# Changing a minibinder against a Leptolyngbya LuxR family regulator

The target is a two-component transcriptional regulator of the LuxR family from Leptolyngbya, possibly a single domain of it.

Target sequence: MRKALIIAADAALGSALTNWLALDEFETIVAWDSFIGLRLAQDHQPDLILCDVSMPELDGFGILDELQINPAEKKPWIVLIGQSDDASRAFAAGANGFLFKSTALSNVLRSMQSYTCKIQQDSEPK

The starting design is a 63-residue minibinder: PNYTVFSLFLFMKENGKTYVKAIEFVEFDGKVYPLAEIDYETESDDIEEIVEEIEEEFEELLQ

Backbone model:
């Protein structure tokens, strides 16, 4: 079974990635802190590292640079997680992949729920 | 009930092609559940257009 390391401070994101990667037969390790994540990357030599660019102390680009300075014998696939406009920069920095989170459909769903509730409220008084 | 829908788009580039794995989740009561998954490959580099196409497919699933 292949190993993946997830470096992200967002618990919901970490859970989603763990569930998703389990479907592709990955065993996952989650780090909530950039420096803990770097230690785990060296100690466990994962096949895949997913790293959030918006980490509070050392961001995902900084983590990518540190991994390139101290390369393991087996090089992991490195995926940066960020906003859509980070993708070009991520690939230019040497990332093998880029992950984008979108809540666009969440806004559509909430708008439909709000509209339905508004219609019900307006109809009831009449 | 209160739930949040979000999507993850993984972009990978290899041999002049862009490979996209996209998965839609719902978050409810502190737990995350997968709803749908799409695998997509294209020679396009237009990330916004690719995302729009996949989001349209996901939107149809929500209806």
């Amino acid at each position: 079974m292949r190993k993946a390391l997830i470096i992200a401070a967002d618990a919901a994101l970490g859970s989603a990635l763990t569930n998703w990667l389990a479907l592709d037969e990955f065993e996952t390790i989650v780090a909530w802190d950039s420096f803990i994540g770097l230690r785990l990357a060296q100690d466990h030599q994962p096949d895949l590292i997913l790293c959030d660019v918006s980490m509070p102390e050392l961001d995902g680009f900084g983590i990518l640079d540190e991994l390139q300075i101290n390369p393991a014998e087996k090089k992991p696939w490195i995926v940066l997680i960020g906003q859509s406009d980070d993708a070009s920069r991520a690939f230019a920095a040497g990332a093998n992949g880029f992950l984008f989170k979108s809540t666009a459909l969440s806004n559509v769903l909430r708008s439909m729920q709000s509209y339905t509730c508004k219609i019900q409220q307006d109809s009831e008084p009449k | 009930p209160n739930y949040t829908v979000f999507s993850l788009f993984l972009f990978m580039k290899e041999n002049g092609k862009t490979y996209v794995k996209a998965i839609e989740f719902v978050e409810f009561d502190g737990k995350v559940y997968p709803l749908a998954e799409i695998d997509y490959e294209t020679e396009s580099d237009d990330i916004e257009e690719i995302v729009e196409e996949i989001e349209e497919e996901f939107e149809e699933l929500l209806q």

All structures and outcomes here come from comparing computed models, and none is measured.

The binder's first strand pairs with a target strand, joining the backbones of Ser7, Phe9 and Phe11 to target Ser102, Phe100 and Phe98. Its second and third strands meet the target helix bearing Ala16 and Trp20, while its own helix lies against target Phe100 and Leu105. Each variant is built on the best design so far, called the working design, and compared with it.

## 1. Positions 5, 7 and 37

Proline goes in place of Val5, isoleucine in place of Ser7 and arginine in place of Glu37. Val5 touches target Ser106 and Leu109, Ser7 pairs with Ser102, and Glu37 grazes Trp20.

The variant ranks about the same and is set aside. The pose shifts, and Arg37 forms a salt bridge with target Asp24. Proline, lacking an amide hydrogen, loses the backbone bond to target Ser106, so gain and loss may cancel.

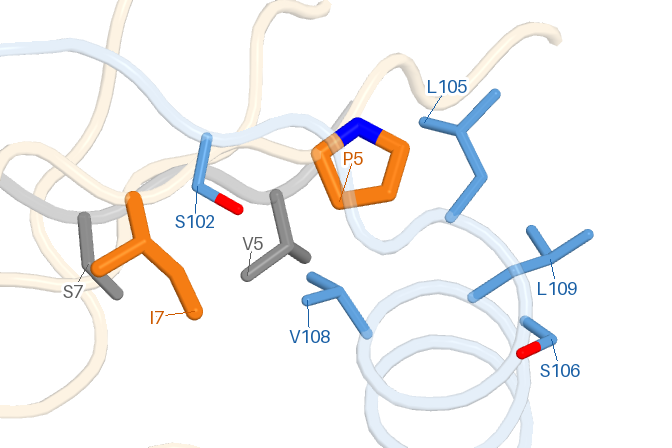
Proline in place of Val5 and isoleucine in place of Ser7, with old side chains gray, new ones orange, and target residues including Ser102, Ser106 and Leu109 blue. Dashes in these pictures mark polar contacts in a single prediction; some don't hold up in repeat predictions, and the text doesn't count them.

## 2. Positions 13, 25 and 59

This variant has tyrosine in place of Lys13, proline in place of Phe25 and glutamine in place of Glu59. The old residues touch target Phe91, Ala16 and Leu105, respectively.

It is predicted to bind far worse and is dropped. No reliable pose emerges to explain this, though proline may disrupt the binder's second strand.

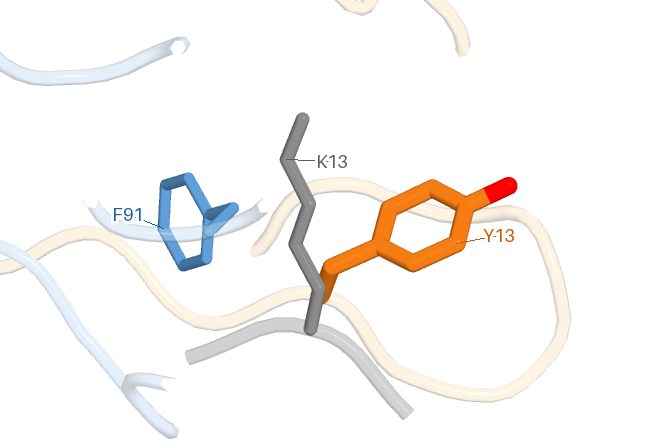
Tyrosine in place of Lys13, with target Phe91.

## 3. Positions 23, 24 and 25

The second strand takes valine in place of Ile23, leucine in place of Glu24 and methionine in place of Phe25. Ile23 rests on target Trp20, Glu24 grazes Leu105, and Phe25 covers Ala16.

The variant ranks better and becomes the working design. Val23 and Met25 both meet target Trp20, and binder Pro34 reaches target Leu23. Smaller or more flexible side chains may fit this helix more comfortably.

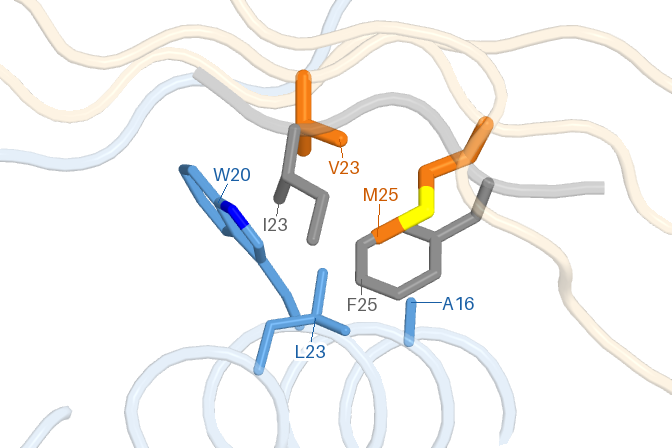
Methionine in place of Phe25 and valine in place of Ile23, with target Ala16, Trp20 and Leu23.

## 4. Positions 11, 12 and 37

Valine goes in place of Phe11, tyrosine in place of Met12 and arginine in place of Glu37. Phe11 touches target Phe91, Met12 touches Trp77, and Glu37 brushes Trp20.

The result is predicted to bind better, and all three changes carry forward. Val11 and Tyr12 keep those partners, while Arg37 lies on target Leu23 and bridges to Asp24. The charge pairing plausibly helps, although it brings no net gain in variant 1.

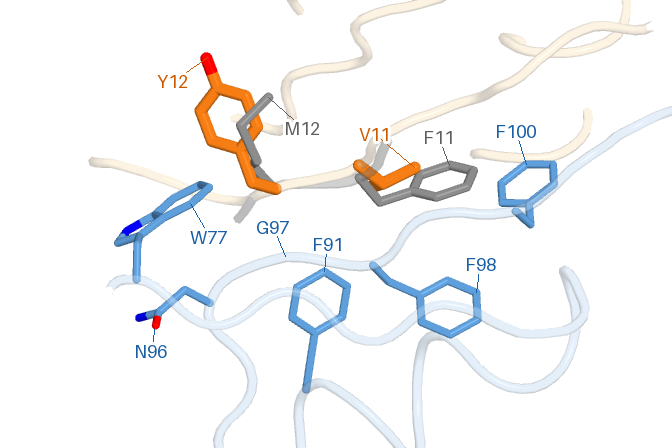
Valine in place of Phe11 and tyrosine in place of Met12, with target Trp77, Phe91 and Phe98.

## 5. Positions 7, 21 and 61

The changes are tyrosine in place of Ser7, phenylalanine in place of Lys21 and lysine in place of Leu61. Ser7 pairs with target Ser102, and the others skim target Trp20 and Gln120.

This ranks far worse and is discarded. Tyr7 presses against target Ser102 and Ala104, the pose shifts, and binder Tyr3 leaves target Leu109. The new ring may be too bulky beside the paired strands.

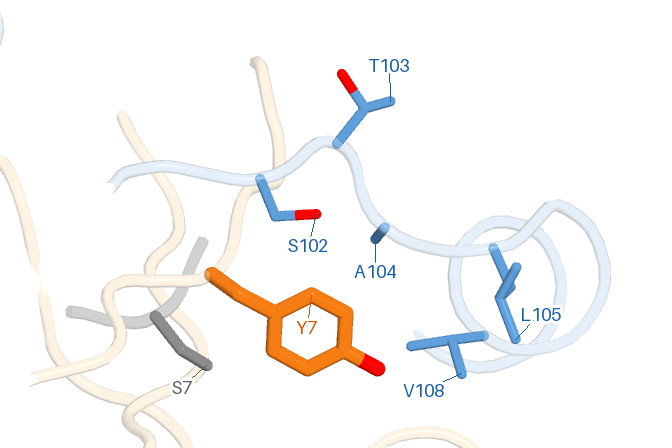
Tyrosine in place of Ser7, with target Ser102, Ala104 and Leu105.

## 6. Positions 11, 37 and 51

Methionine goes in place of Val11, phenylalanine in place of Arg37 and leucine in place of Val51. Val11 touches target Phe91, Arg37 bridges to Asp24, and Val51 meets Phe100.

The variant ranks worse, so the working design stands. Met11 trades target Phe91 for Phe100. Phe37 covers target Trp20 and Leu23 but cannot form the salt bridge, a likely cost.

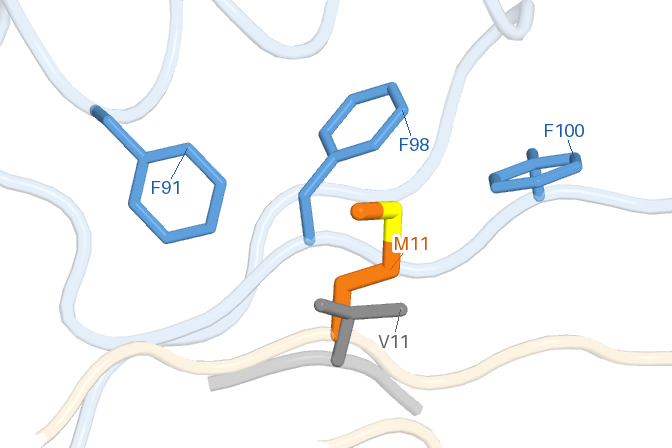
Methionine in place of Val11, with target Phe91, Phe98 and Phe100.

## 7. Positions 8, 24 and 34

This variant has tyrosine in place of Leu8, phenylalanine in place of Leu24 and leucine in place of Pro34. Leu8 contacts target Trp20 and Lys101, Leu24 grazes Leu105, and Pro34 rests on Leu23.

It is predicted to bind worse and is dropped. Tyr8 adds contacts with target Ala16 and Leu99, but the pose moves and Leu34 has no stable partner. The extra bulk may displace the sheet.

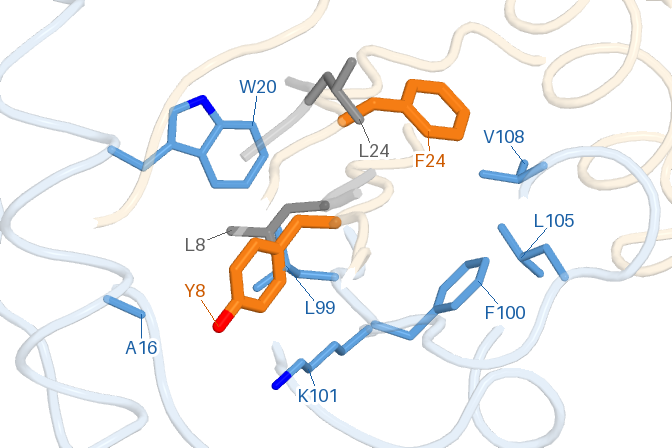
Tyrosine in place of Leu8 and phenylalanine in place of Leu24, with target Trp20, Lys101 and Val108.

## 8. Positions 7, 32 and 59

Isoleucine goes in place of Ser7, alanine in place of Val32 and glutamine in place of Glu59. Ser7 pairs with target Ser102, Val32 meets Ala16 and Asn19, and Glu59 touches Leu105.

The combination ranks better and becomes the working design. Ile7 adds packing against target Leu105, Gln59 also reaches Val108, and Ala32 keeps both partners. Fuller cover of this hydrophobic patch may help, though Ile7 also appears, without that contact, in the neutral variant 1.

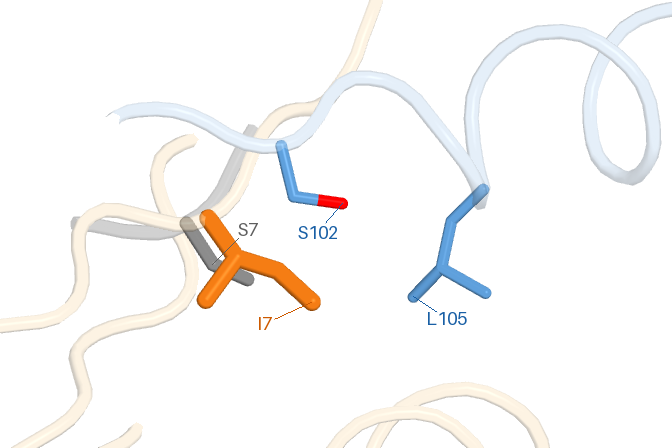
Isoleucine in place of Ser7, with target Ser102 and Leu105.

## 9. Positions 23, 51 and 58

Alanine goes in place of both Val23 and Val51, and isoleucine in place of Phe58. Val23 sits on target Trp20, while the others brush target Phe100 and Leu105.

Predicted binding is worse, and nothing is kept. All three new residues contact those same partners, so the interface offers no clear explanation. Smaller side chains might loosen the binder's core.

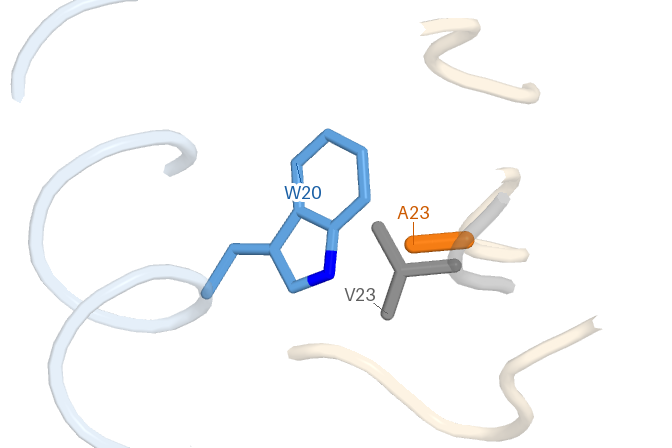
Alanine in place of Val23, with target Trp20.

## 10. Positions 21, 25 and 31

The changes are histidine in place of Lys21, phenylalanine in place of Met25 and glutamate in place of Lys31. Lys21 skims target Trp20, Met25 touches Ala16, and Lys31 has no consistent partner.

The ranking is essentially unchanged, and the working design stays. Phe25 spans target Ala16 and Trp20, but binder Pro34 and Arg37 lose some packing along that helix, perhaps offsetting it.

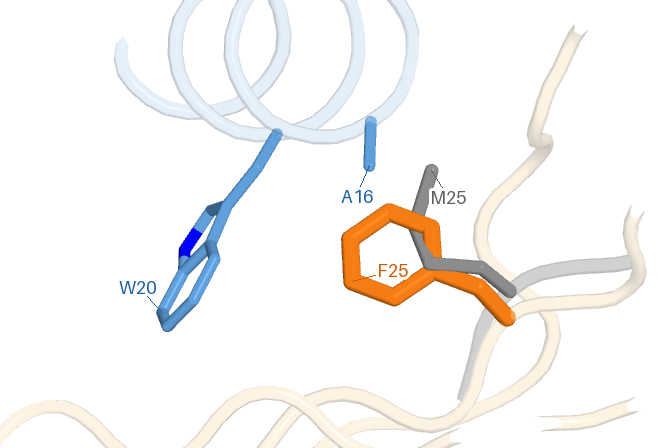
Phenylalanine in place of Met25, with target Ala16 and Trp20.

## 11. Positions 3, 12 and 34

Threonine goes in place of Tyr3, histidine in place of Tyr12 and alanine in place of Pro34. Tyr3 covers target Leu109, Tyr12 meets Trp77, and Pro34 touches Asn19 and Leu23.

The variant ranks worse and is set aside. His12 keeps its partner, but Thr3 and Ala34 hardly reach target Leu109 and Leu23, suggesting that they are too small.

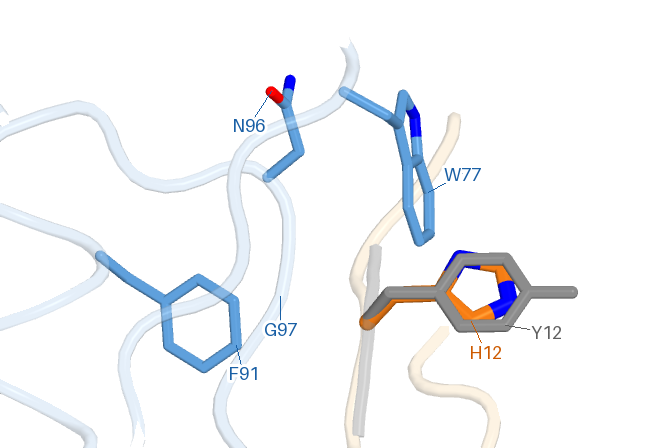
Histidine in place of Tyr12, with target Trp77 and Phe91.

## 12. Positions 7, 10 and 12

Valine goes in place of both Ile7 and Tyr12, and arginine in place of Leu10. Ile7 contacts target Ser102 and Leu105, Leu10 sits on Val79 and Gly97, and Tyr12 meets Trp77.

This is predicted to bind worse and is dropped. The strand slips two residues, pairing Val7 with target Phe100. Arg10 moves to target Trp77, leaving Val12 without a steady partner. A charge may be unwelcome in the hydrophobic site that Leu10 fills.

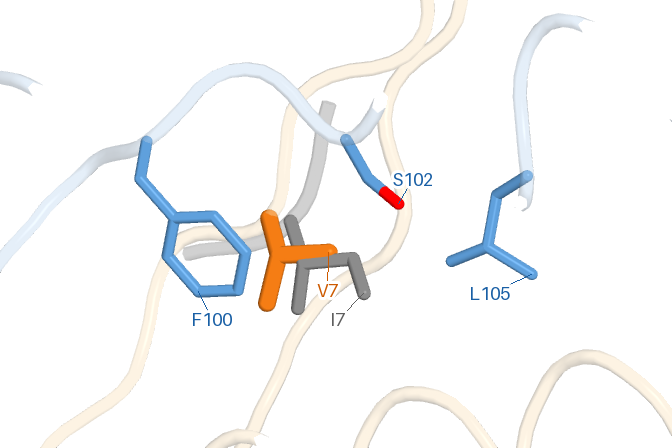
Valine in place of Ile7, with the old binder overlaid on the new pose beside target Phe100, Ser102 and Leu105.

## 13. Positions 10, 12 and 63

This variant has methionine in place of Leu10, arginine in place of Tyr12 and histidine in place of Gln63. Leu10 touches target Val79 and Gly97, Tyr12 touches Trp77, and Gln63 touches Met112.

It ranks worse and is discarded. The strand slips again, putting Met10 on target Trp77, while Arg12 and His63 make no lasting contact. Slipping therefore needs no charge at position 10, and Leu10 and Tyr12 may together hold the alignment.

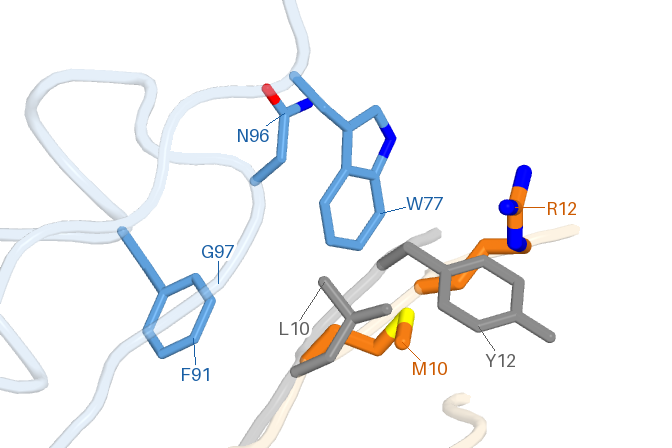
Methionine in place of Leu10 and arginine in place of Tyr12, with the old binder overlaid on the new pose beside target Trp77 and Gly97.

## 14. Positions 6, 7 and 11

Aspartate goes in place of Phe6, arginine in place of Ile7 and phenylalanine in place of Val11. The old side chains lie on target Lys101, Leu105 and Phe91, respectively.

The variant is predicted to bind far worse and is dropped. Asp6 forms a salt bridge with target Lys101 and Arg7 hydrogen-bonds to Ser102, but the pose shifts and positions 7 and 11 lose their hydrophobic contacts. The polar gains apparently cannot compensate.

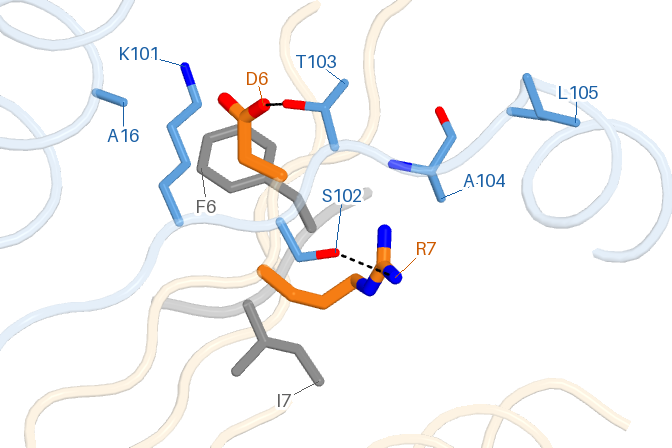
Arginine in place of Ile7 and aspartate in place of Phe6, with target Lys101, Ser102 and Leu105.

## 15. Positions 1, 58 and 59

The changes are asparagine in place of Pro1, isoleucine in place of Phe58 and glutamate in place of Gln59. Pro1 has no stable partner, Phe58 grazes target Leu105, and Gln59 covers Leu105 and Val108.

The result ranks worse and is not kept. Asn1 brushes target Gln113 and Ile58 meets Leu105, but Glu59 only skims its partners. Charge may suit this patch poorly, although Ile58, shared with variant 9, could also contribute.

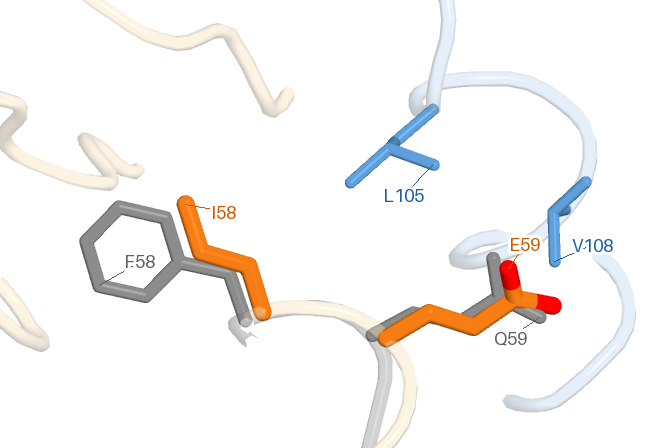
Glutamate in place of Gln59 and isoleucine in place of Phe58, with target Leu105 and Val108.

## 16. Positions 7, 8 and 9

Glutamine goes in place of Ile7, methionine in place of Leu8 and leucine in place of Phe9. Ile7 rests on target Leu105, Leu8 on Trp20 and Lys101, and Phe9 on Phe100 and Ser102.

Predicted binding is worse, so the working design stands. Backbone pairing survives and Met8 gains helix contacts, but it leaves target Lys101. Leu9 and binder Glu55 lose their interactions with target Ser102, which may loosen the middle of the interface.

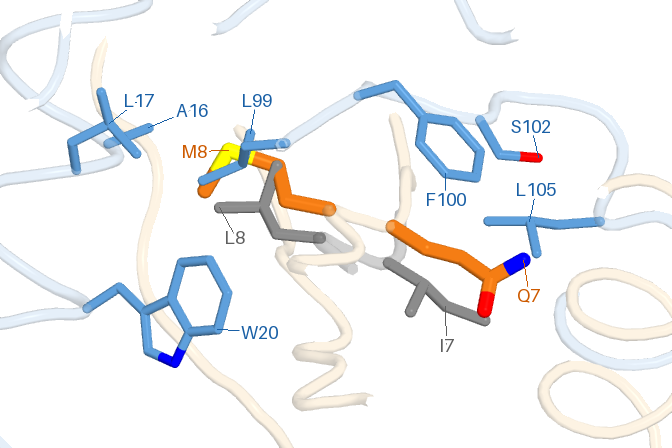
Methionine in place of Leu8 and glutamine in place of Ile7, with target Trp20, Ser102 and Leu105.

## 17. Positions 13, 37 and 58

This variant has asparagine in place of Lys13, alanine in place of Arg37 and tryptophan in place of Phe58. Lys13 lies on target Phe91, Arg37 engages Leu23 and Asp24, and Phe58 grazes Leu105.

It ranks worse and is dropped. Ala37 loses both partners, while Asn13 and Trp58 make only glancing contacts. As in variant 6, the missing salt bridge is a plausible cause.

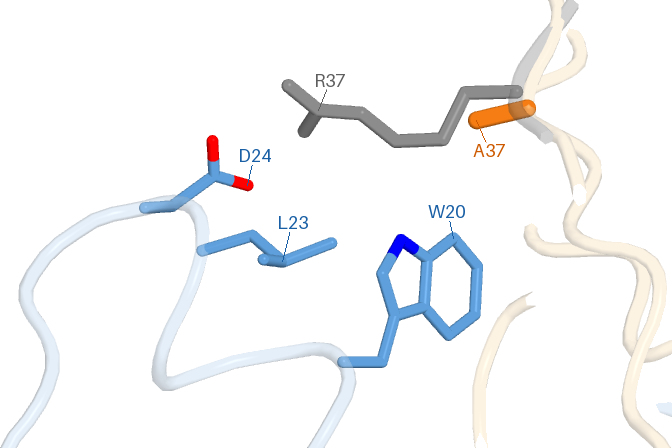
Alanine in place of Arg37, with target Trp20, Leu23 and Asp24.

## The final design and what the predictions favor

The best design is variant 8, which also carries the changes from variants 3 and 4: PNYTVFILFLVYKENGKTYVKAVLMVEFDGKAYPLARIDYETESDDIEEIVEEIEEEFQELLQ

It is predicted to bind far better than the start, with a confidently modelled interface.

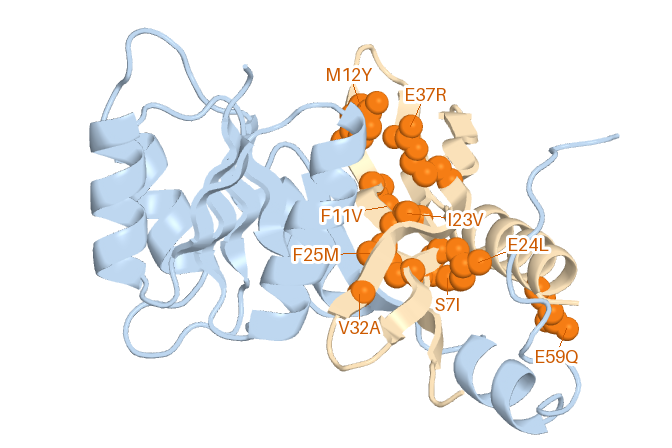
The final complex, with the target pale blue, the binder pale orange and side chains that differ from the start as orange spheres.

Every variant combines changes, so preferences at single positions are inferences. The predictions favor a binder strand paired through positions 7, 9 and 11 with target Ser102, Phe100 and Phe98. Along it they favor branched hydrophobic residues at 7, 8, 10 and 11, and aromatic rings at 9 and 12.

On one flank, they favor hydrophobic residues at binder positions 23 and 25 against target Trp20 and Ala16, proline at 34, and arginine at 37 opposite target Asp24. On the other, binder Tyr3, Val5 and an uncharged Gln59 cover target Leu105, Val108 and Leu109.

The predictions disfavor combinations that put tyrosine or arginine at binder position 7, put proline at 25, replace Leu10 and Tyr12 together, or remove the salt bridge to target Asp24.